# A nanobody on the helix and strands of a pyruvate kinase

The nanobody covered a surface of Bacillota pyruvate kinase where a helix, rich in hydrophobic side chains, lay beside strands bearing acidic ones. All structures and binding effects described here were computed, not measured.

Target sequence, possibly a single domain: MKKGIIDRFEGDIAVVEFEDKTHEDIPNEKLPPGVQEGDVLIIEKDSIKLDKKETKRLRDEIESLMDELFK

Starting nanobody: EVQLLESGGGEVQPGGSLRLSCAASGFTHLNSIMSWYRQAPGKQREWVSVINFMGTIKYAESVKGRFTISRDNAKNTLYLQMSSLRAEDTAVYYCAKLDILSPSDIPTYWGQGTLVTVKP

Structure prediction before any mutation:
């Protein structure tokens, strides 16, 4: 099991970046419905799920940093 | 490699409008902030507007209500719509990409700039 973050969409694929800075193209049809850029995915052998808690934590962290950088 | 190319600068009369574009290529980085900066003659470069990958936007107070930042992900292009232009908006405008590697490591990549001149 590993976690990745949706970096962007290109046509019918999502480009996902992992903690080791590698990335993988995942077909949109394999993703949970309604996923967006910046969403954190839990990727297992048989499933891909949205990590709602980690997604919120990451978004909050990035917005806080942006507020600090641009006053 | 990250490449940023600004266009759309030119001469305009006060009260006029311009739309700047920044064509971006060669980047796939998560956690980036795209931004517009400007530098007027004899002054320090200052941020104008920023947008992060989630779509959160901020503006410098001096341009709030007059400038609008946007992006087109399909074209990998950042825009700055400038309206109600004033003489003090005369500057070279730069597109920038801030990569957030950590809270203390934020390398920044710059375009070459595009000149905006608001004639008196």
């Amino acid at each position: 099991m590993k976690k990745g973050i949706i970096d962007r969409f290109e046509g019918d694929i999502a480009v996902v970046e992992f903690e080791d800075k590698t990335h993988e193209d995942i077909p949109n049809e394999k993703l949970p419905p309604g996923v967006q850029e910046g969403d954190v995915l839990i990727i297992e052998k048989d499933s891909i799920k949205l990590d709602k808690k980690e997604t919120k934590r990451l978004r909050d962290e990035i917005e806080s940093l942006m507020d600090e950088l641009f006053k | 490699e990250v490449q940023l190319l600004e266009s759309g600068g030119g001469e305009v009369q006060p009260g006029g409008s311009l739309r700047l574009s920044c064509a971006a290529s060669g980047f796939t980085h998560l956690n980036s902030i795209m931004s517009w900066y400007r530098q007027a003659p004899g002054k320090q470069r200052e941020w104008v507007s920023v947008i992060n990958f989630m779509g959160t936007i901020k503006y410098a107070e001096s341009v709030k209500g007059r400038f609008t930042i946007s992006r087109d992900n399909a074209k990998n292009t950042l825009y700055l719509q400038m309206s109600s232009l004033r003489a003090e908006d005369t500057a070279v405008y730069y597109c920038a990409k801030l990569d957030i590697l950590s809270p203390s490591d934020i390398p920044t990549y710059w375009g070459q700039g595009t000149l905006v001149t608001v004639k008196p």

Numbering runs sequentially along each chain, without an antibody scheme. Each variant was built on and compared with the baseline, the best design up to that point.

## The CDR3 edge

L101Y was predicted to strengthen binding and became the baseline. Neither leucine nor tyrosine held a steady contact here, and although binder Met54 traded target Ile62 for Thr55, the contacts did not explain the gain.

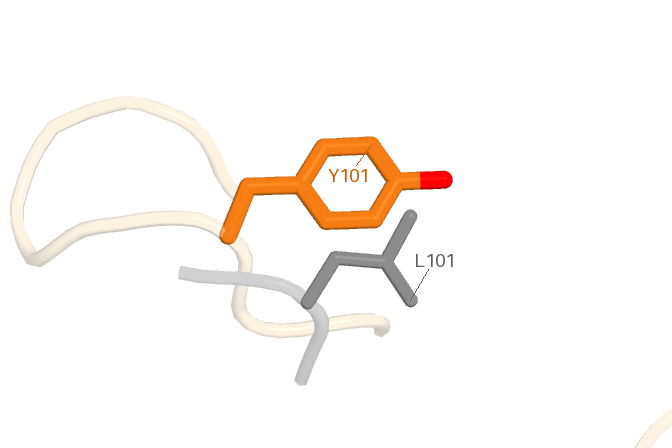
L101Y, with the old side chain gray and the new one orange; target residues, blue in other close-ups, are too distant to appear. The close-ups each come from a single predicted structure, whose polar contacts are dashed; the text goes by what most predictions agree on, which may be fewer bonds.

## CDR1 on the strands, CDR2 on the helix

L30V+N52D ranked higher, and both edits were carried forward. In CDR1, valine kept leucine's contacts with target Ile5 and Glu17, adding packing and a backbone hydrogen bond to Asp7. In CDR2, aspartate touched target Ile62 and Met66 as asparagine had. The shorter valine may have let its loop settle against the strands.

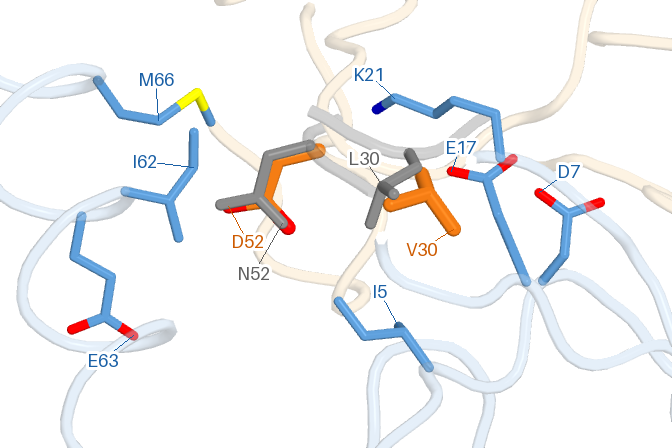
L30V+N52D near target Ile5, Asp7, Glu17, Ile62 and Met66.

With D52N alone, the modelled interaction got weaker. Binder residue 52 kept its partners, but the pose shifted and binder Met54 lost target Gly38, Leu58 and a backbone hydrogen bond to Arg59. Aspartate perhaps helped position the methionine.

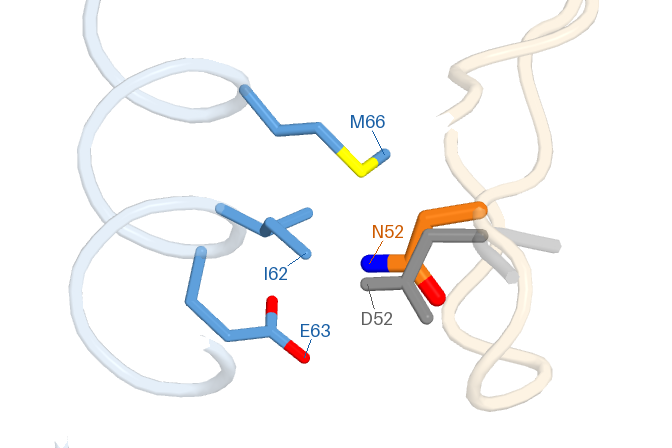
D52N beside target Ile62, Glu63 and Met66.

V30L+F53Q+M54F was predicted to bind far worse. Leucine only grazed target Asp7, neither edited CDR2 residue still reached target Gly38, and the salt bridge from framework Arg71 to target Glu37 disappeared. Both loops seemed less well seated.

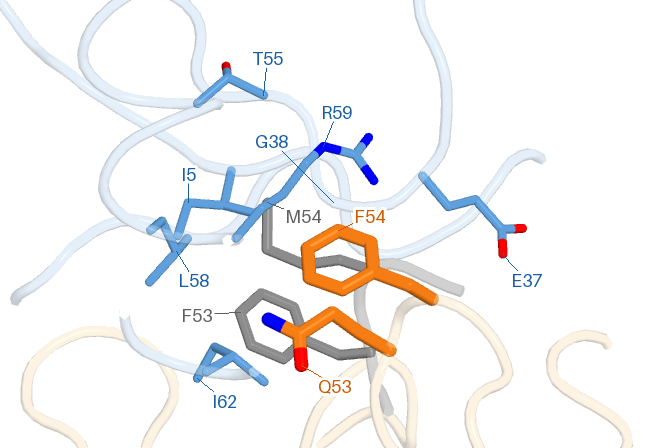
F53Q+M54F near target Gly38, Arg59 and Ile62.

N31I+I33L+M54F ranked lower. Binder Ile31 found hydrophobic partners in target Ile5, Leu58 and Ile62, while binder Leu33 preserved the helix contacts. However, phenylalanine lacked methionine's backbone bond to target Arg59, and CDR1 lost hydrogen bonds to target Asp7 and Glu17, possibly outweighing the added packing.

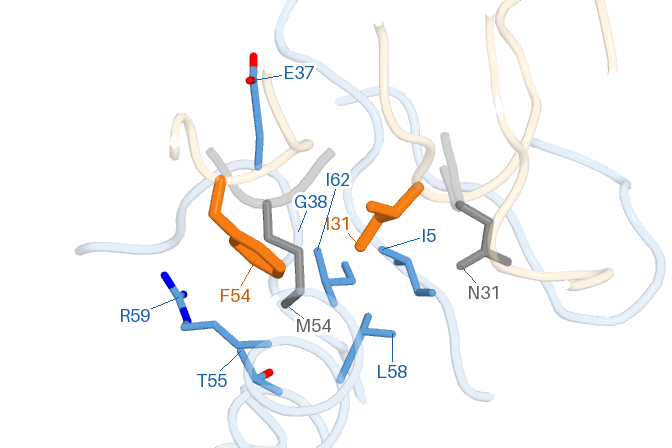
N31I+M54F near target Ile5, Leu58, Arg59 and Ile62.

V30A+V50I+I100Y ranked far lower. The replaced residues had touched the target's strands, its Met66 and Phe70, and its Ile62 and Leu65, respectively. The variant could not be placed reliably, leaving no new contacts to interpret.

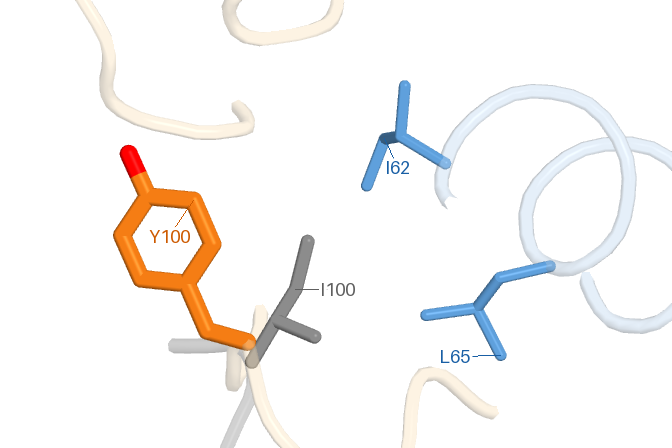
I100Y near target Ile62 and Leu65, with the variant laid onto the baseline's pose.

V30F+I33L+D52I made the modelled interaction much weaker. In a shifted pose, phenylalanine barely reached target Asp7, leucine left target Met66 and Phe70 for Ile62, and binder Ile52 retained only target Met66. The ring may have been too bulky for valine's place.

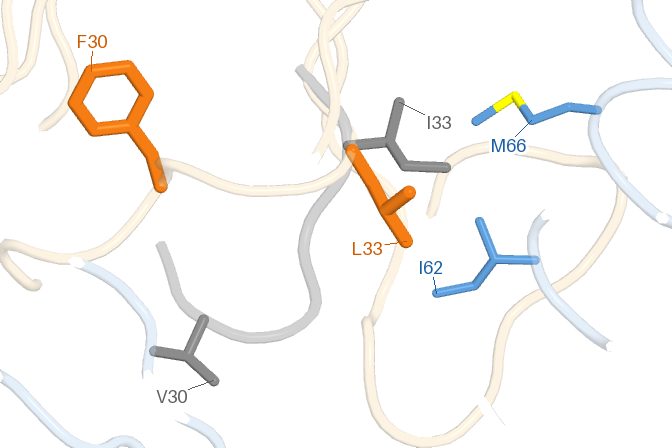
V30F+I33L near target Ile62 and Met66, with the old binder laid onto the new pose.

V30L+F53Q was predicted to weaken binding greatly. The binder moved, leucine had no steady partner, and glutamine only brushed the helix where phenylalanine had rested against target Gly38 and Ile62. This pair was therefore costly even with binder Met54 present.

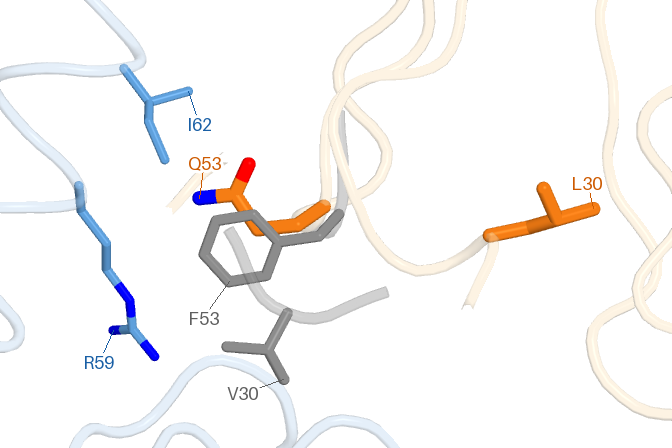
V30L+F53Q near target Arg59 and Ile62, with the old binder laid onto the new pose.

V30S+I33L+M54F ranked far below the baseline. Serine kept the backbone bond to target Asp7 but lost valine's packing, suggesting that the bond alone was insufficient. Leucine still met target Met66 and Phe70, while phenylalanine gave up target Thr55 and Leu58.

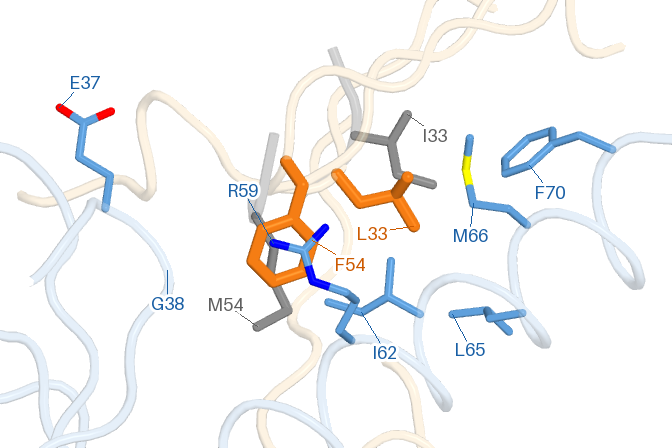
I33L+M54F near target Gly38, Arg59, Met66 and Phe70.

For M54W+I100L, predicted binding was much worse. Tryptophan reached target Ile62 but lost Thr55 and the backbone bond to Arg59, and leucine lost target Leu65. Framework Arg71 and Asn73 also left target Glu37, perhaps because the large ring displaced them.

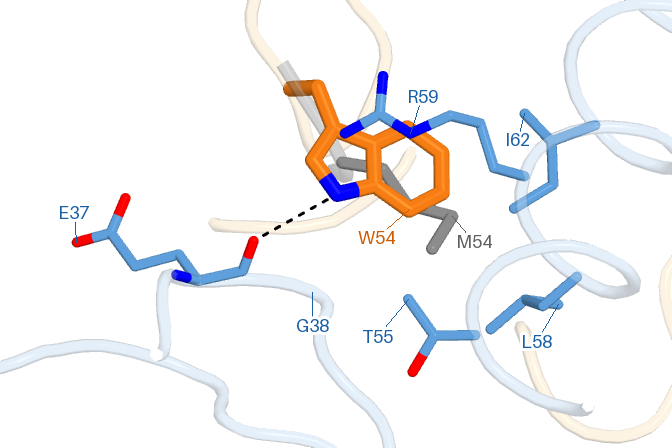
M54W among target Glu37, Gly38, Leu58, Arg59 and Ile62.

H29S+M54F+T56S gave a far weaker modelled interaction. As the pose shifted, the three positions lost their hydrogen bonds to target Asp7, Arg59 and Glu63, respectively. These polar links may have helped align the loops.

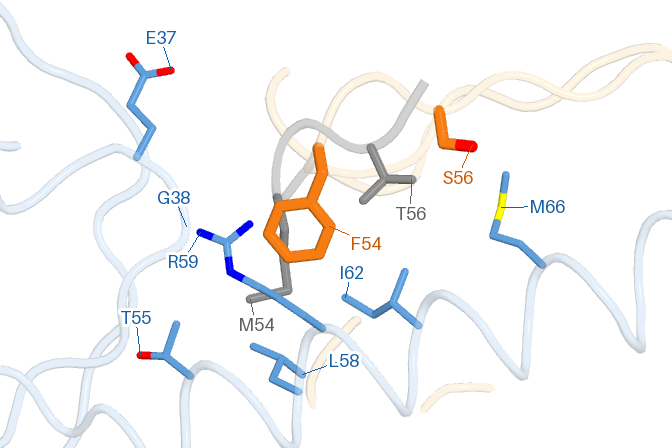
M54F+T56S near target Arg59, Ile62 and Met66.

D52N+F53Q+M54F was predicted to bind better and became the baseline. Binder Phe54 lay against target Gly38, Leu58, Arg59 and Ile62. Glutamine kept target Ile62 but released Gly38, and asparagine kept aspartate's partners. Binder Val30 lost its backbone bond, but hydrogen bonds formed from binder Tyr101 to target Glu61 and from binder Lys58 to the backbone of target Phe70.

Each of these edits had appeared in a lower-ranked variant, so context mattered. Moving the ring from position 53 to 54 may have suited this hydrophobic patch only with compatible residues at binder positions 30 and 52.

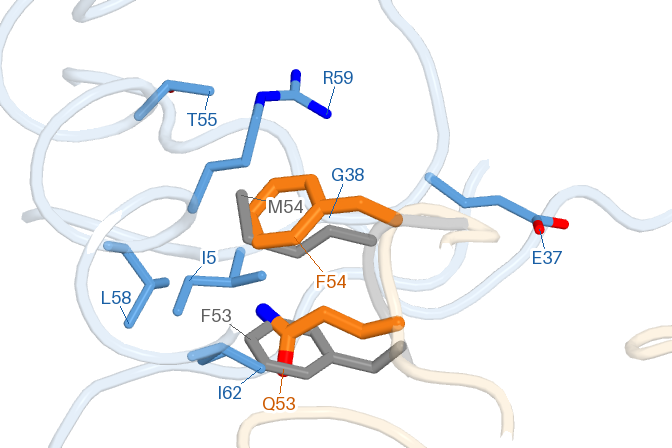
F53Q+M54F among target Gly38, Leu58, Arg59 and Ile62.

## The polar rim and the hydrophobic centre

T28N+K58R+D105P ranked far lower than this baseline. Asparagine bonded to target Arg8 but lost threonine's contacts with target Glu17 and His23. Arginine preserved the salt bridge to target Asp67 without lysine's hold on target Met66 and Phe70, so charge alone seemed insufficient. Proline still touched target Leu69.

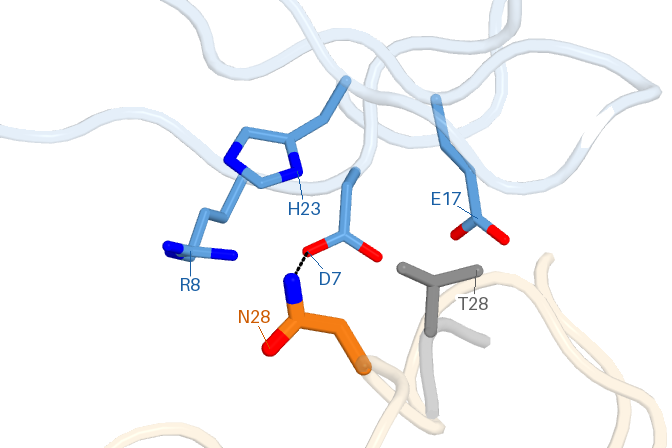
T28N near target Asp7, Arg8, Glu17 and His23.

V30Y+N31Y was predicted to weaken binding sharply. Both tyrosines reached target Ile5, but binder position 30 lost target Asp7, and the links to target Glu37 and Glu61 broke. The two rings may have crowded the interface.

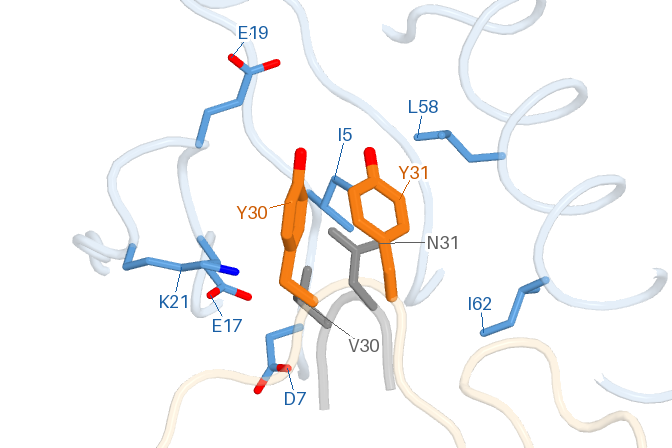
V30Y+N31Y near target Ile5, Asp7, Glu17 and Leu58.

With F54S+L98T+I100V, the modelled interaction got much weaker. Valine retained target Ile62 and Leu65, and threonine lost only marginal contacts. Serine, however, gave up the ring's broad packing, making position 54 the likeliest cause, though it was not tested alone.

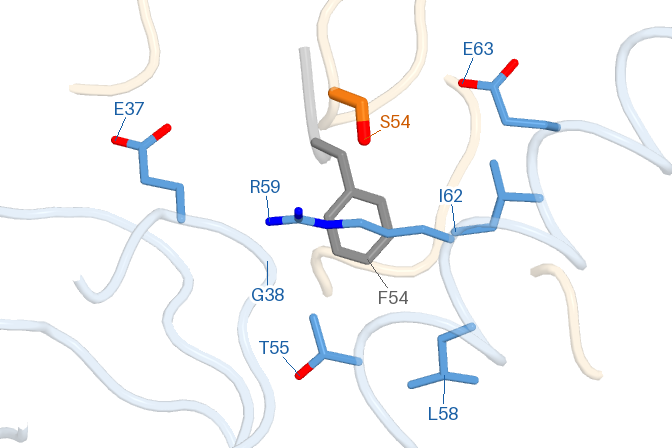
F54S near target Gly38, Leu58, Arg59 and Ile62.

N52T was predicted to bind far worse. Threonine still touched target Ile62 and Met66, so local contacts did not explain the drop. Farther away, binder Thr28 lost target Asp7 and Glu17, suggesting an indirect effect of the branched side chain.

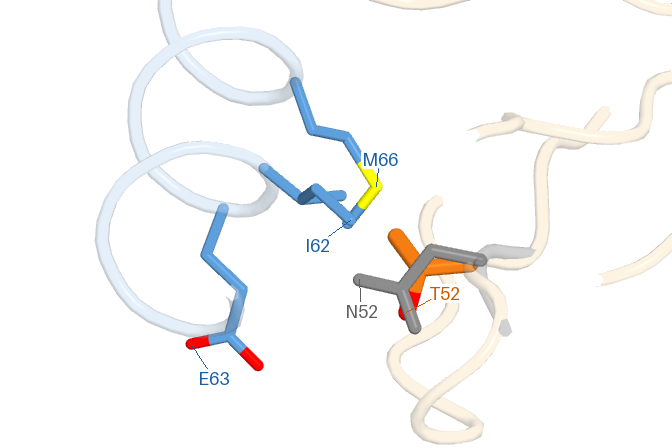
N52T beside target Ile62, Glu63 and Met66.

T28L+Q53V+F54Y ranked about the same and was not carried forward. Leucine traded threonine's contacts for a backbone bond to target Asp7, valine moved from target Ile62 to Glu37 and Gly38, and tyrosine kept most of phenylalanine's packing. New strand contacts from binder Phe27 may have offset the losses.

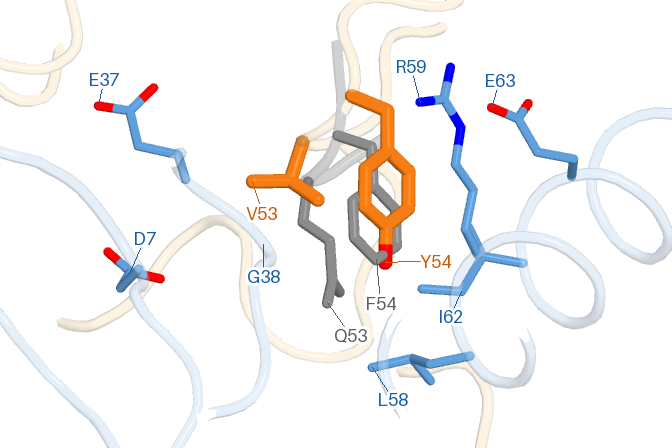
Q53V+F54Y near target Glu37, Gly38, Arg59 and Ile62.

V30Y+K58Q ranked much lower. Tyrosine gained a backbone bond to target Glu17 but lost Asp7, while binder Thr28 left target Glu17 and His23. Neutral glutamine replaced the salt bridge to target Asp67 with a hydrogen bond and no longer reached Phe70. Either edit could have contributed.

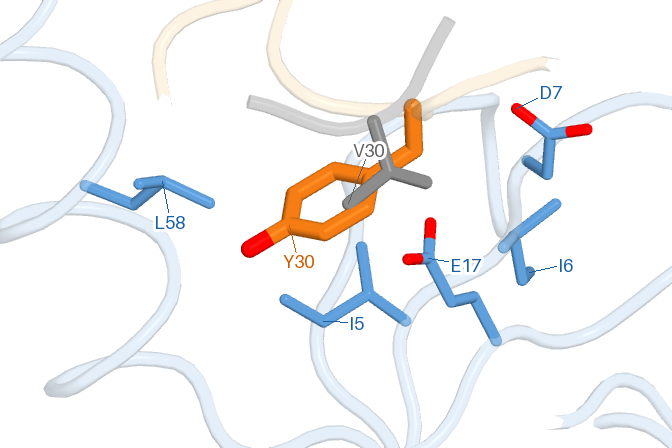
V30Y near target Ile5, Asp7 and Glu17.

## The whole interface

The best design was the baseline established by D52N+F53Q+M54F, which differed from the start by L30V+F53Q+M54F+L101Y. It ranked far higher than the start, and its interface was predicted with moderate confidence.

Final nanobody: EVQLLESGGGEVQPGGSLRLSCAASGFTHVNSIMSWYRQAPGKQREWVSVINQFGTIKYAESVKGRFTISRDNAKNTLYLQMSSLRAEDTAVYYCAKLDIYSPSDIPTYWGQGTLVTVKP

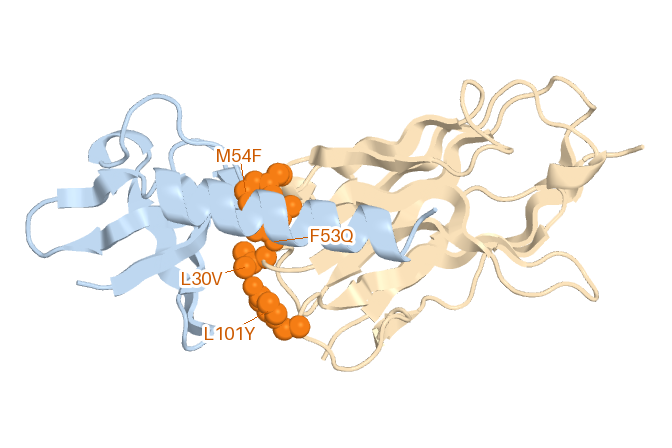
The final complex, with the target pale blue, the binder pale orange and side chains that differ from the start as orange spheres.

On the target's strands, the predictions favored a compact hydrophobic valine at binder position 30, with neighboring Thr28 and His29 hydrogen bonding to target Glu17 and Asp7. Every variant that replaced this valine ranked far lower, though each carried other edits too.

Along the helix, they favored an aromatic ring at binder position 54 when accompanied by Asn52 and Gln53, whereas Met54 did better with Asp52. Hydrophobic binder residues Ile33, Trp47, Val50 and Ile100 together covered target Ile62, Leu65, Met66 and Phe70.

At the rim, the favored design paired binder Lys58 and Arg71 with target Asp67 and Glu37, and binder Thr56 and Tyr101 with target Glu63 and Glu61. The predictions argued against threonine at binder position 52 and, less directly, against rings at 30, serine or tryptophan at 54, and replacing Lys58. They favored choosing positions 52 to 54 as a unit.